# Fitting a minibinder to an archaeal IclR-type protein

A phenylalanine sits on a strand of the target, offering a partner both an aromatic ring and a backbone to pair with. The target is an HTH iclR-type domain-containing protein from Archaea, and its partner here is a 74-residue minibinder.

Target sequence: MRTTGDQEEVCILEAIRTANMHRDEVAESLVDNSVLIIAAATARRALTVREISTVTNIPLATCYKIVEKMSTLGLLAETGKVRTSTRGKASMYTASMRSFSVDLTNGSIDMHVTWKNGQIMNINREVCMTVPQGEVPAGADASLGMMAK

Starting binder: PLSDFELLERSVAIAARNGVRGGSYTEPVDSGRKAEFYDFLLDLLDQAADGDPEERRRLIAELRRLRRRARRQQ

Predicted complex (target, then binder):
């Protein structure tokens, strides 16, 4: 249980590295309202999953699921363990990011994540602007064009 | 049910098809702003009022429902 600011910073840097290896999934997760609520609850200090459930009013089982996903993606850093009133130890988590922004231009989504260490991760996603596929007449034979070798 | 990222993508697609230039949304993590993402998307869809009315209407209804839920989760 000896957690220092230096050890916490190392865990946060490792989480940021993980998040940079999962950019697309991070982009899809970070706009999730539940993810944002949990990130907000853990922004200033590390909490256990039970503490997160209490302060966010998210059911405990759901919190475990979301926290595990966020930790795997690097959106939460596991900074240590604390003894509980039961026999076990509980992991503590803190958010790895400081803020994010979304810039929208003409069918492009530019997302910028500012991590706690000041680094910025940029993710660009283009959305489909074309008429939905369902307007193609039955029997269209577009598949034959894919046989080139 | 659509994920929040799918709601973002569909709202942006409708706005872009209707000539809406876009906008910017910033979320400071420690602010605790739970409903403002849905407000941002609703504003985007409002700017696309001449757009695809059926899909746009469905997205607006869903975003309003999610915004109400998010406001209660404080």
């Amino acid at each position: 249980m000896r957690t220092t600011g230096d050890q916490e910073e190392v865990c946060i840097l490792e989480a940021i590295r993980t998040a940079n290896m999962h950019r697309d999934e991070v982009a899809e997760s970070l706009v999730d309202n539940s993810v944002l609520i949990i990130a907000a609850a853990t922004a200033r200090r590390a909490l256990t999953v039970r503490e997160i459930s209490t302060v966010t009013n998210i059911p405990l089982a759901t919190c475990y699921k979301i926290v595990e996903k966020m930790s795997t993606l690097g959106l939460l850093a596991e900074t240590g363990k604390v003894r509980t009133s039961t026999r076990g130890k509980a992991s503590m988590y803190t958010a790895s990011m400081r803020s994010f922004s979304v810039d929208l231009t003409n069918g492009s989504i530019d997302m910028h994540v500012t991590w706690k260490n000041g680094q910025i991760m940029n993710i660009n996603r283009e959305v489909c602007m074309t008429v939905p596929q369902g307007e193609v007449p039955a029997g269209a034979d577009a598949s034959l064009g894919m046989m080139a070798k | 049910p659509l994920s929040d990222f799918e709601l973002l993508e569909r709202s942006v697609a409708i706005a872009a098809r209707n000539g809406v230039r876009g906008g910017s949304y910033t979320e400071p993590v420690d602010s605790g702003r739970k409903a403002e993402f849905y407000d941002f998307l609703l504003d985007l869809l409002d700017q696309a009022a001449d757009g695809d009315p059926e899909e746009r209407r469905r997205l607006i209804a869903e975003l309003r429902r999610l915004r109400r839920r998010a406001r209660r989760q404080q």

That phenylalanine is target F100. The binder's strand pairs with the target backbone at F100, V102 and L104, while its first two helices contribute side chains. All structures and binding changes described here are computed, with none measured in an experiment. Each mutant carries replacements in the binder and is compared with the template, the best design so far.

## The strand and its flanking helices

What happens when mutant 1 combines L8->F, A13->S, D30->P and F40->V?

Prediction: It ranks far worse, with no reliable bound structure. In the template, helical L8 and F40 touch target I109 and L104 respectively, A13 grazes target V127, and loop residue D30 forms a salt bridge with target R44. Proline cannot keep that bridge, and the resized hydrophobic side chains may fit poorly, but these effects cannot be separated.

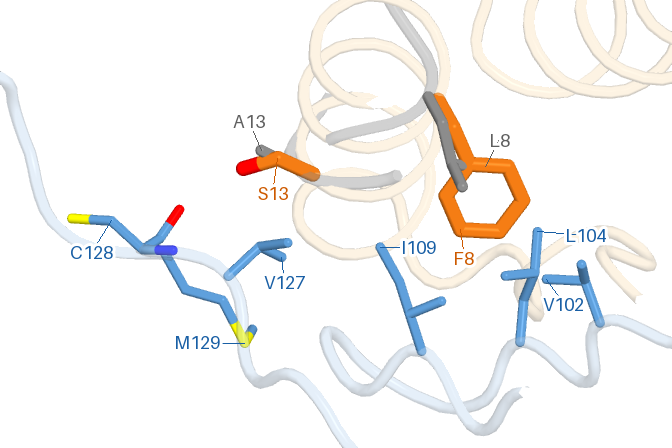
L8->F and A13->S are laid onto the template's pose near target V102, I109 and V127, with old side chains gray, new ones orange and target residues blue. In every panel, a dashed line is a polar contact in that particular model; a bond that most other predictions lack is treated as absent in the text.

How does mutant 2 fare with V29->W, in the loop after the strand?

Prediction: Predicted affinity decreases. V29 nestles against target A39, M97 and R98, and its backbone hydrogen-bonds to that of R98. The mutant cannot be placed with confidence, so crowding by the much larger tryptophan is only an inference.

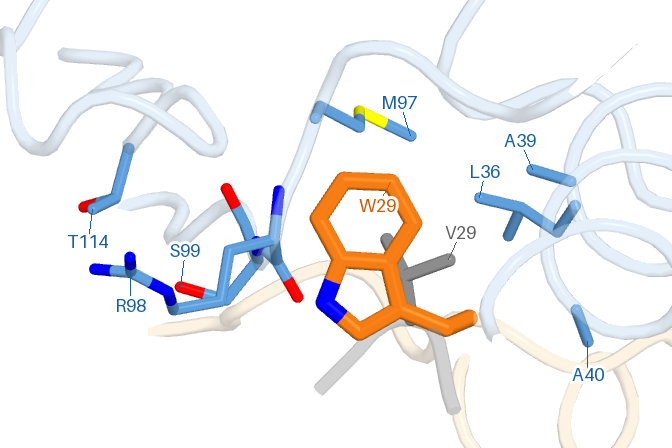
V29->W is overlaid on the template's pose beside target A39, M97 and R98.

What follows from F5->M, E9->D, Y25->V and F37->W in mutant 3?

Prediction: The predicted effect is strongly negative, and the binding mode is uncertain. Template residues F5 and F37 both touch target V31, E9 forms a salt bridge with target R125, and Y25 lies against target F100. A shorter acid and altered aromatic packing could each contribute.

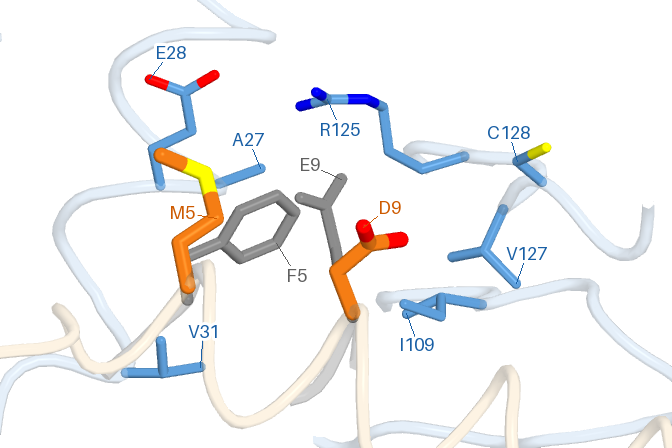
F5->M and E9->D appear on the template's pose with target A27, E28, V31 and R125.

Where does mutant 4 rank with E27->Y on the strand?

Prediction: It ranks far better and becomes the template. Tyrosine keeps the glutamate's backbone hydrogen bond and contact with target F100, and also reaches target L36. An aromatic ring probably covers these nonpolar side chains better than a charged group that prefers water.

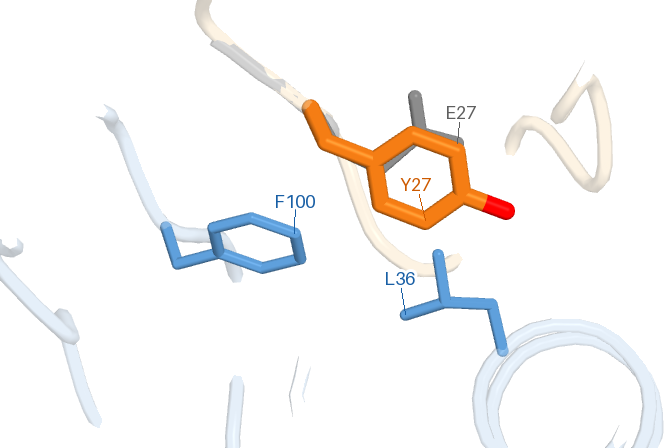
E27->Y is shown with target L36 and F100.

## The faces of the binder's helices

What does L8->K, in the first helix, do in mutant 5?

Prediction: It is expected to reduce affinity sharply. L8 rests against target V102 and I109, both hydrophobic. No dependable pose emerges for lysine, but burying its charge between those residues would probably be costly.

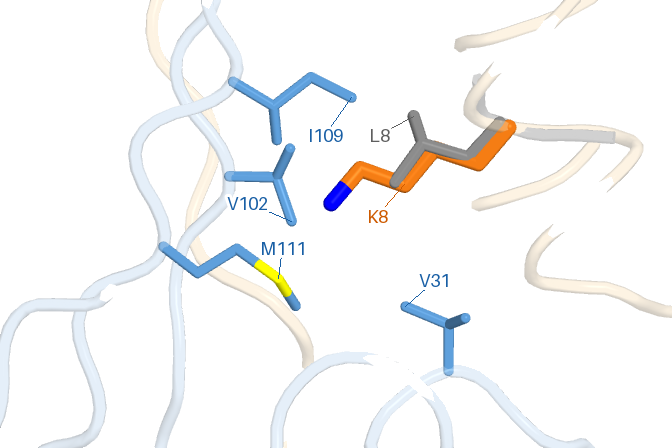
L8->K is superimposed on the template's pose near target V102, I109 and M111.

How do F5->E, V12->F, A16->H and K34->N act together in mutant 6?

Prediction: Predicted affinity decreases greatly, and the complex is unresolved. In the template, F5 touches target A27, E28, V31 and R125, V12 meets target L104, I109 and V127, and A16 meets target M129. K34 hydrogen-bonds to the backbone of target V31. An acid near target E28, extra bulk along the first helix and the loss of lysine's reach are all plausible causes.

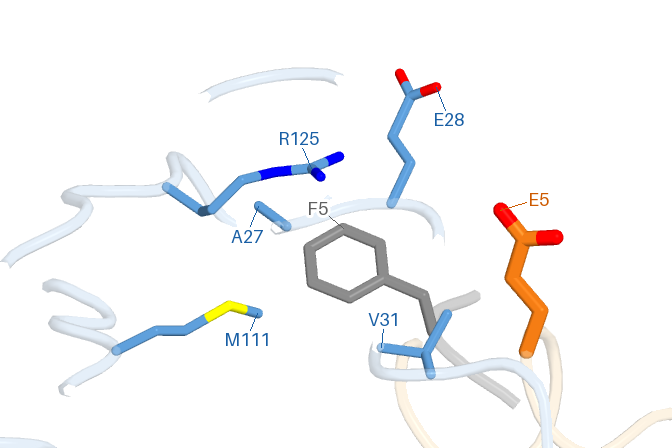
F5->E is drawn among target A27, E28, V31, M111 and R125.

What is the effect of F37->V, in the second helix, in mutant 7?

Prediction: The mutant ranks far worse. The ring of F37 leans on target V31. Valine is also hydrophobic, but it is shorter and less suited to a helix. Without a trustworthy pose, either lost reach or a less stable helix could be the reason.

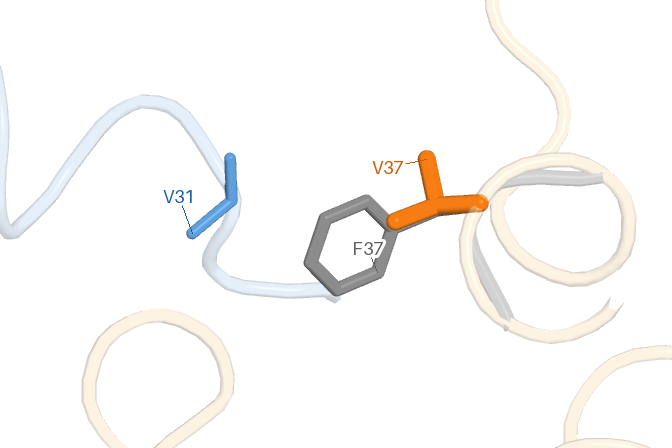
F37->V is laid onto the template's pose next to target V31.

How does mutant 8 respond to L8->V?

Prediction: The modelled interface deteriorates. Valine still touches target I109 but no longer reaches target V102. On the strand, S24 loses its hydrogen bond to target D103, and Y25 loses contact with target F100. Alongside the lysine result, this suggests that position 8 needs both nonpolar character and sufficient length.

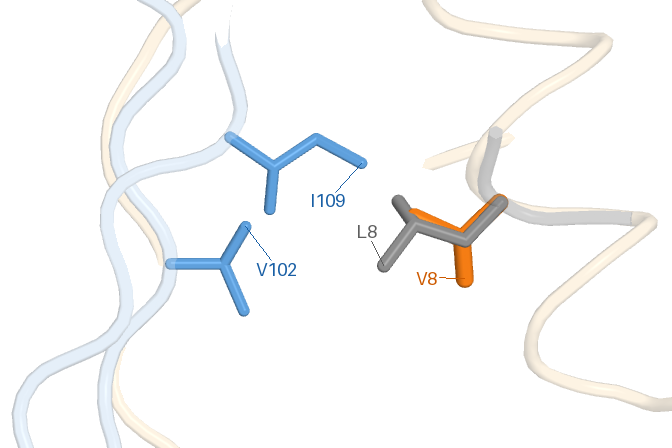
L8->V is shown beside target V102 and I109.

## Around target V31 and L36

What comes of Y27->F in mutant 9?

Prediction: Predicted affinity is essentially unchanged, and the template keeps tyrosine. Phenylalanine preserves the contacts with target L36 and F100 and the backbone hydrogen bond. The ring therefore seems to supply the benefit at this position, with little help from the hydroxyl.

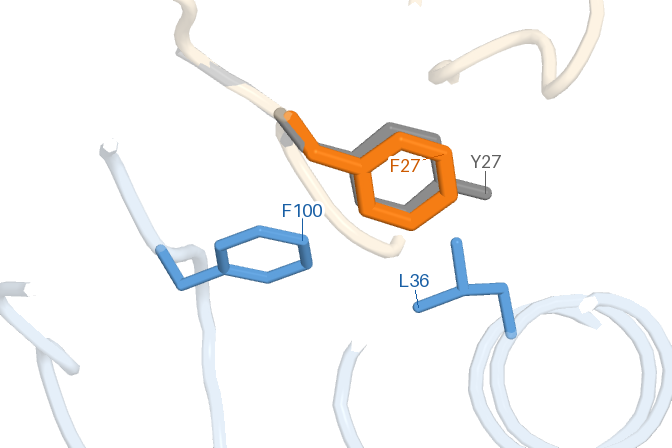
Y27->F appears with target L36 and F100.

How does mutant 10 rank with K34->E in the second helix?

Prediction: It ranks much worse. Lysine hydrogen-bonds to the backbone of target V31 and lies along target N33 and L36, whereas glutamate only brushes target I37. The salt bridge from D30 to target R44 also disappears, as does L8's contact with target V102. A carboxylate cannot donate a hydrogen bond to a backbone carbonyl, which may explain the loosening.

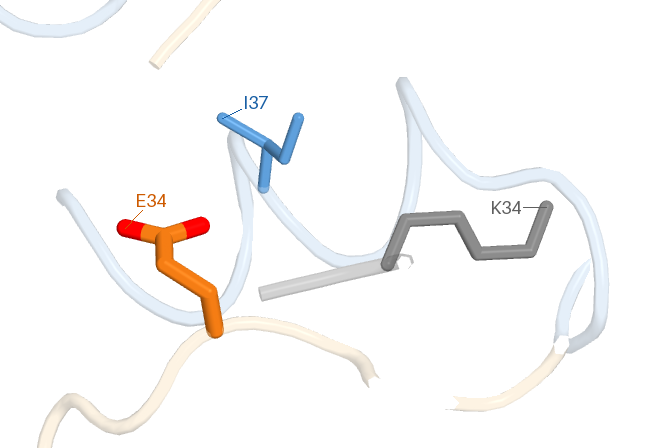
K34->E is shown near target I37, with the old binder laid onto the new pose.

What does F5->M do on its own in mutant 11?

Prediction: The predicted effect is about neutral, so F5 stays. Methionine retains target E28 and V31, gives up target A27 and R125, and picks up target M111. A flexible hydrophobic chain apparently can stand in for the ring, hinting that mutant 3 suffered from its other replacements or their combination.

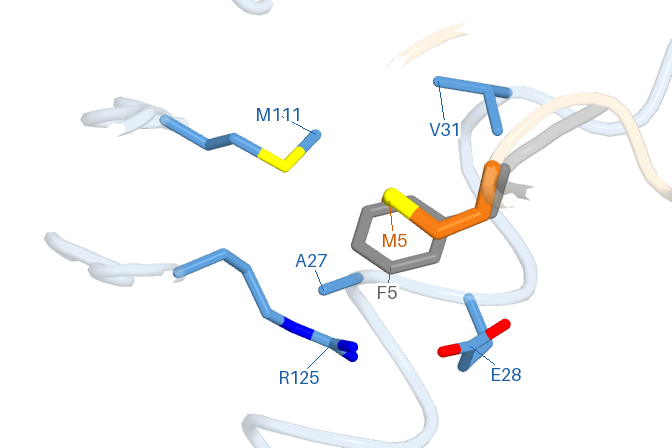
F5->M is drawn with target A27, E28, V31, M111 and R125.

## The paired strands and their neighbours

What happens with G23->A, on the strand, in mutant 12?

Prediction: Predicted affinity increases, and A23 joins Y27 in the template. The backbone hydrogen bond to target L104 persists. Elsewhere, V29 gains contact with target S99, while Y25 and L44 part from target F100 and L104 respectively. These contacts do not explain the gain; alanine may steady the strand by being less flexible than glycine.

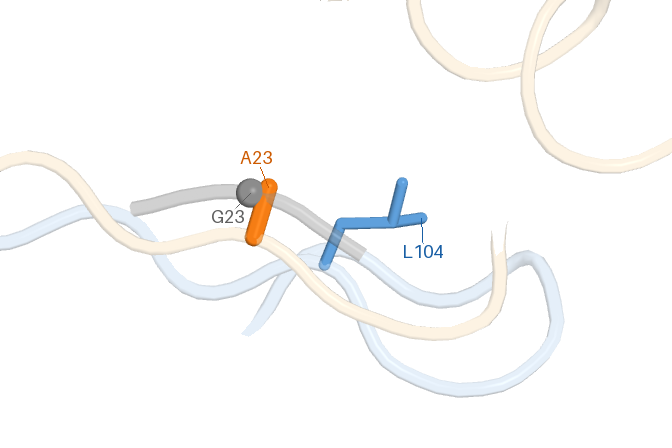
G23->A is shown next to target L104.

How does mutant 13 fare with D4->S, V12->A, Y25->F and Y27->E?

Prediction: The predicted effect is negative. S4 adds a hydrogen bond to the backbone of target V31, and F25 reaches target F100, but A12 loses target V127 and E27 loses target L36. Undoing the gain of mutant 4 is a likely cause, although this combination does not isolate it.

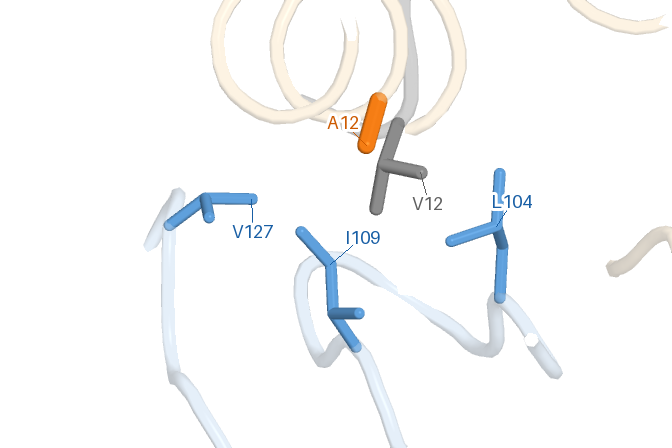
V12->A appears among target L104, I109 and V127.

What results from R17->L, T26->G, Y27->I and K34->R in mutant 14?

Prediction: The set is expected to reduce affinity greatly, and it yields no convincing pose. It replaces R17, which hydrogen-bonds to the backbone of target T130, along with Y27 and K34, which both touch target L36. T26 makes little contact, but glycine there could loosen the strand. Arginine keeps the charge at position 34, though its own effect is unknown.

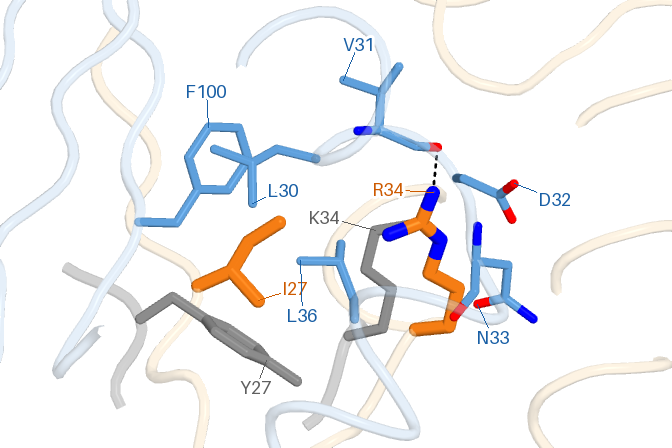
K34->R and Y27->I are drawn with target V31, N33, L36 and F100.

Where do A13->S, Y25->G, K34->T and D52->N leave mutant 15?

Prediction: It ranks far worse, and its placement is uncertain. A13 and loop residue D52 scarcely meet the target, so suspicion falls on the other replacements. Glycine may weaken the strand where it pairs with target V102, and threonine is probably too short to reach the backbone of target V31 as lysine does.

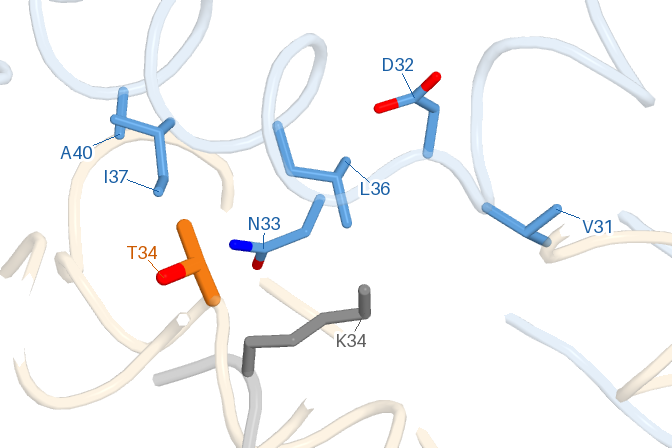
K34->T is shown near target V31, D32, N33 and L36.

What do V12->A, R21->E, Y25->F and Q73->R bring to mutant 16?

Prediction: The modelled interface improves, and all four replacements enter the template. A12 keeps target I109 but leaves target L104 and V127, while F25 maintains the backbone pairing with target V102. E21 in a loop and R73 in the third helix only skim the target. Elsewhere, G22 gains a backbone hydrogen bond to target L104, F40 meets target V102, and A16 trades target M129 for C128. The smaller residue at position 12 may let the binder settle differently, but no single replacement can take the credit.

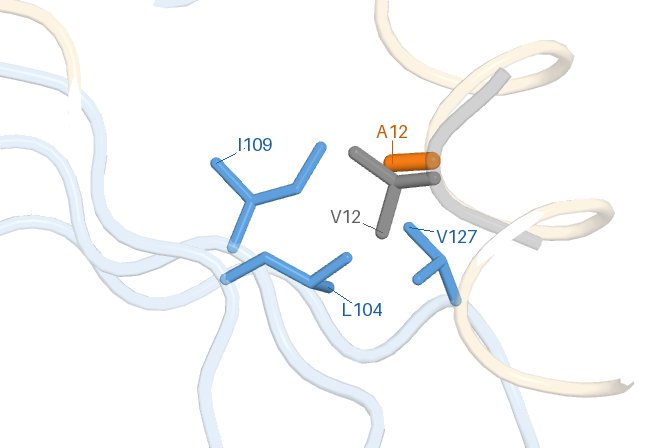
V12->A is drawn beside target L104, I109 and V127.

## The edges of the interface

How does V29->A affect mutant 17?

Prediction: Predicted affinity decreases. Alanine keeps the backbone hydrogen bond and the contacts with target M97 and R98, but falls short of target A39. F40 also loses target V102. Since tryptophan ranks worse here too, this spot seems to suit a side chain of intermediate size.

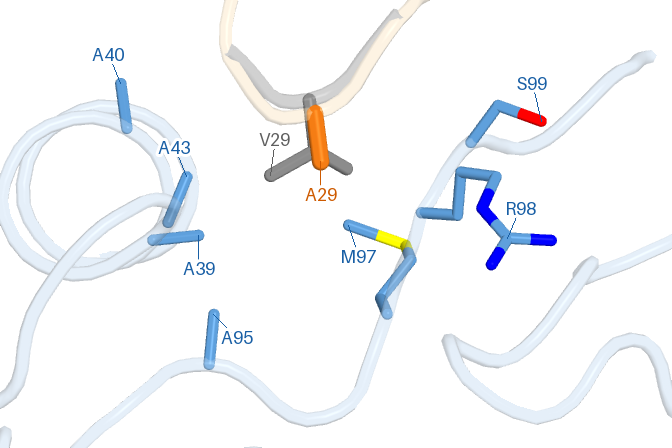
V29->A appears with target A39, M97, R98 and S99.

What does D4->K, early in the first helix, do in mutant 18?

Prediction: It ranks worse. D4 touches target V31, and lysine adds contact with target D32, a seemingly attractive pairing of charges. However, the binder shifts: L8 loses target V102, A16 loses target C128, and G22 loses its hydrogen bond to target L104. Those losses may outweigh the new contacts made here and elsewhere.

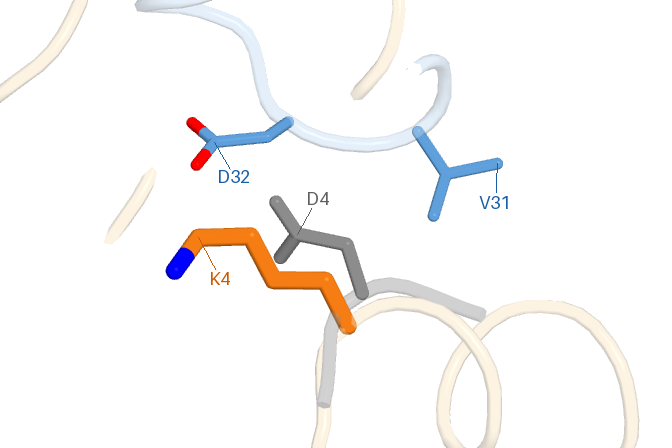
D4->K is shown near target V31 and D32, with the old binder laid onto the new pose.

## The interface as a whole

The best design is mutant 16, which ranks far better than the start and has a confidently predicted interface. It carries V12->A, R21->E, G23->A, Y25->F, E27->Y and Q73->R.

Final binder: PLSDFELLERSAAIAARNGVEGASFTYPVDSGRKAEFYDFLLDLLDQAADGDPEERRRLIAELRRLRRRARRRQ

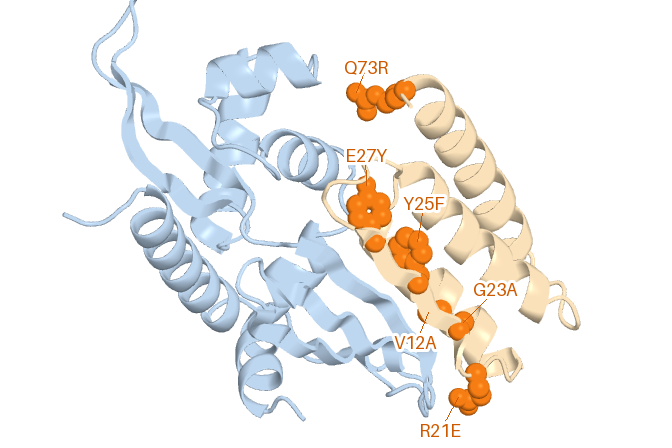
The whole final complex shows the target in pale blue and the binder in pale orange, with side chains that differ from the start as orange spheres.

The predictions favor a binder whose strand and adjoining loop pair with the target backbone from R98 to L104. Binder position 27 does best with tyrosine or phenylalanine covering target L36 and F100. Alanine is preferred to glycine at 23, and a medium-sized valine at 29 reaches target A39.

On the helices, they favor leucine at 8 against target V102 and I109, phenylalanine at 37 and phenylalanine or methionine at 5 against target V31, and lysine at 34 bonding to that valine's backbone. The best design also keeps salt bridges from E9 to target R125 and from D30 to target R44, though neither is tested alone.

The replacements to avoid, by these predictions, put a charge at 8, shorten the side chain at 8 or 37, place an acid at 27 or 34, make 29 very small or very large, or introduce lysine at 4.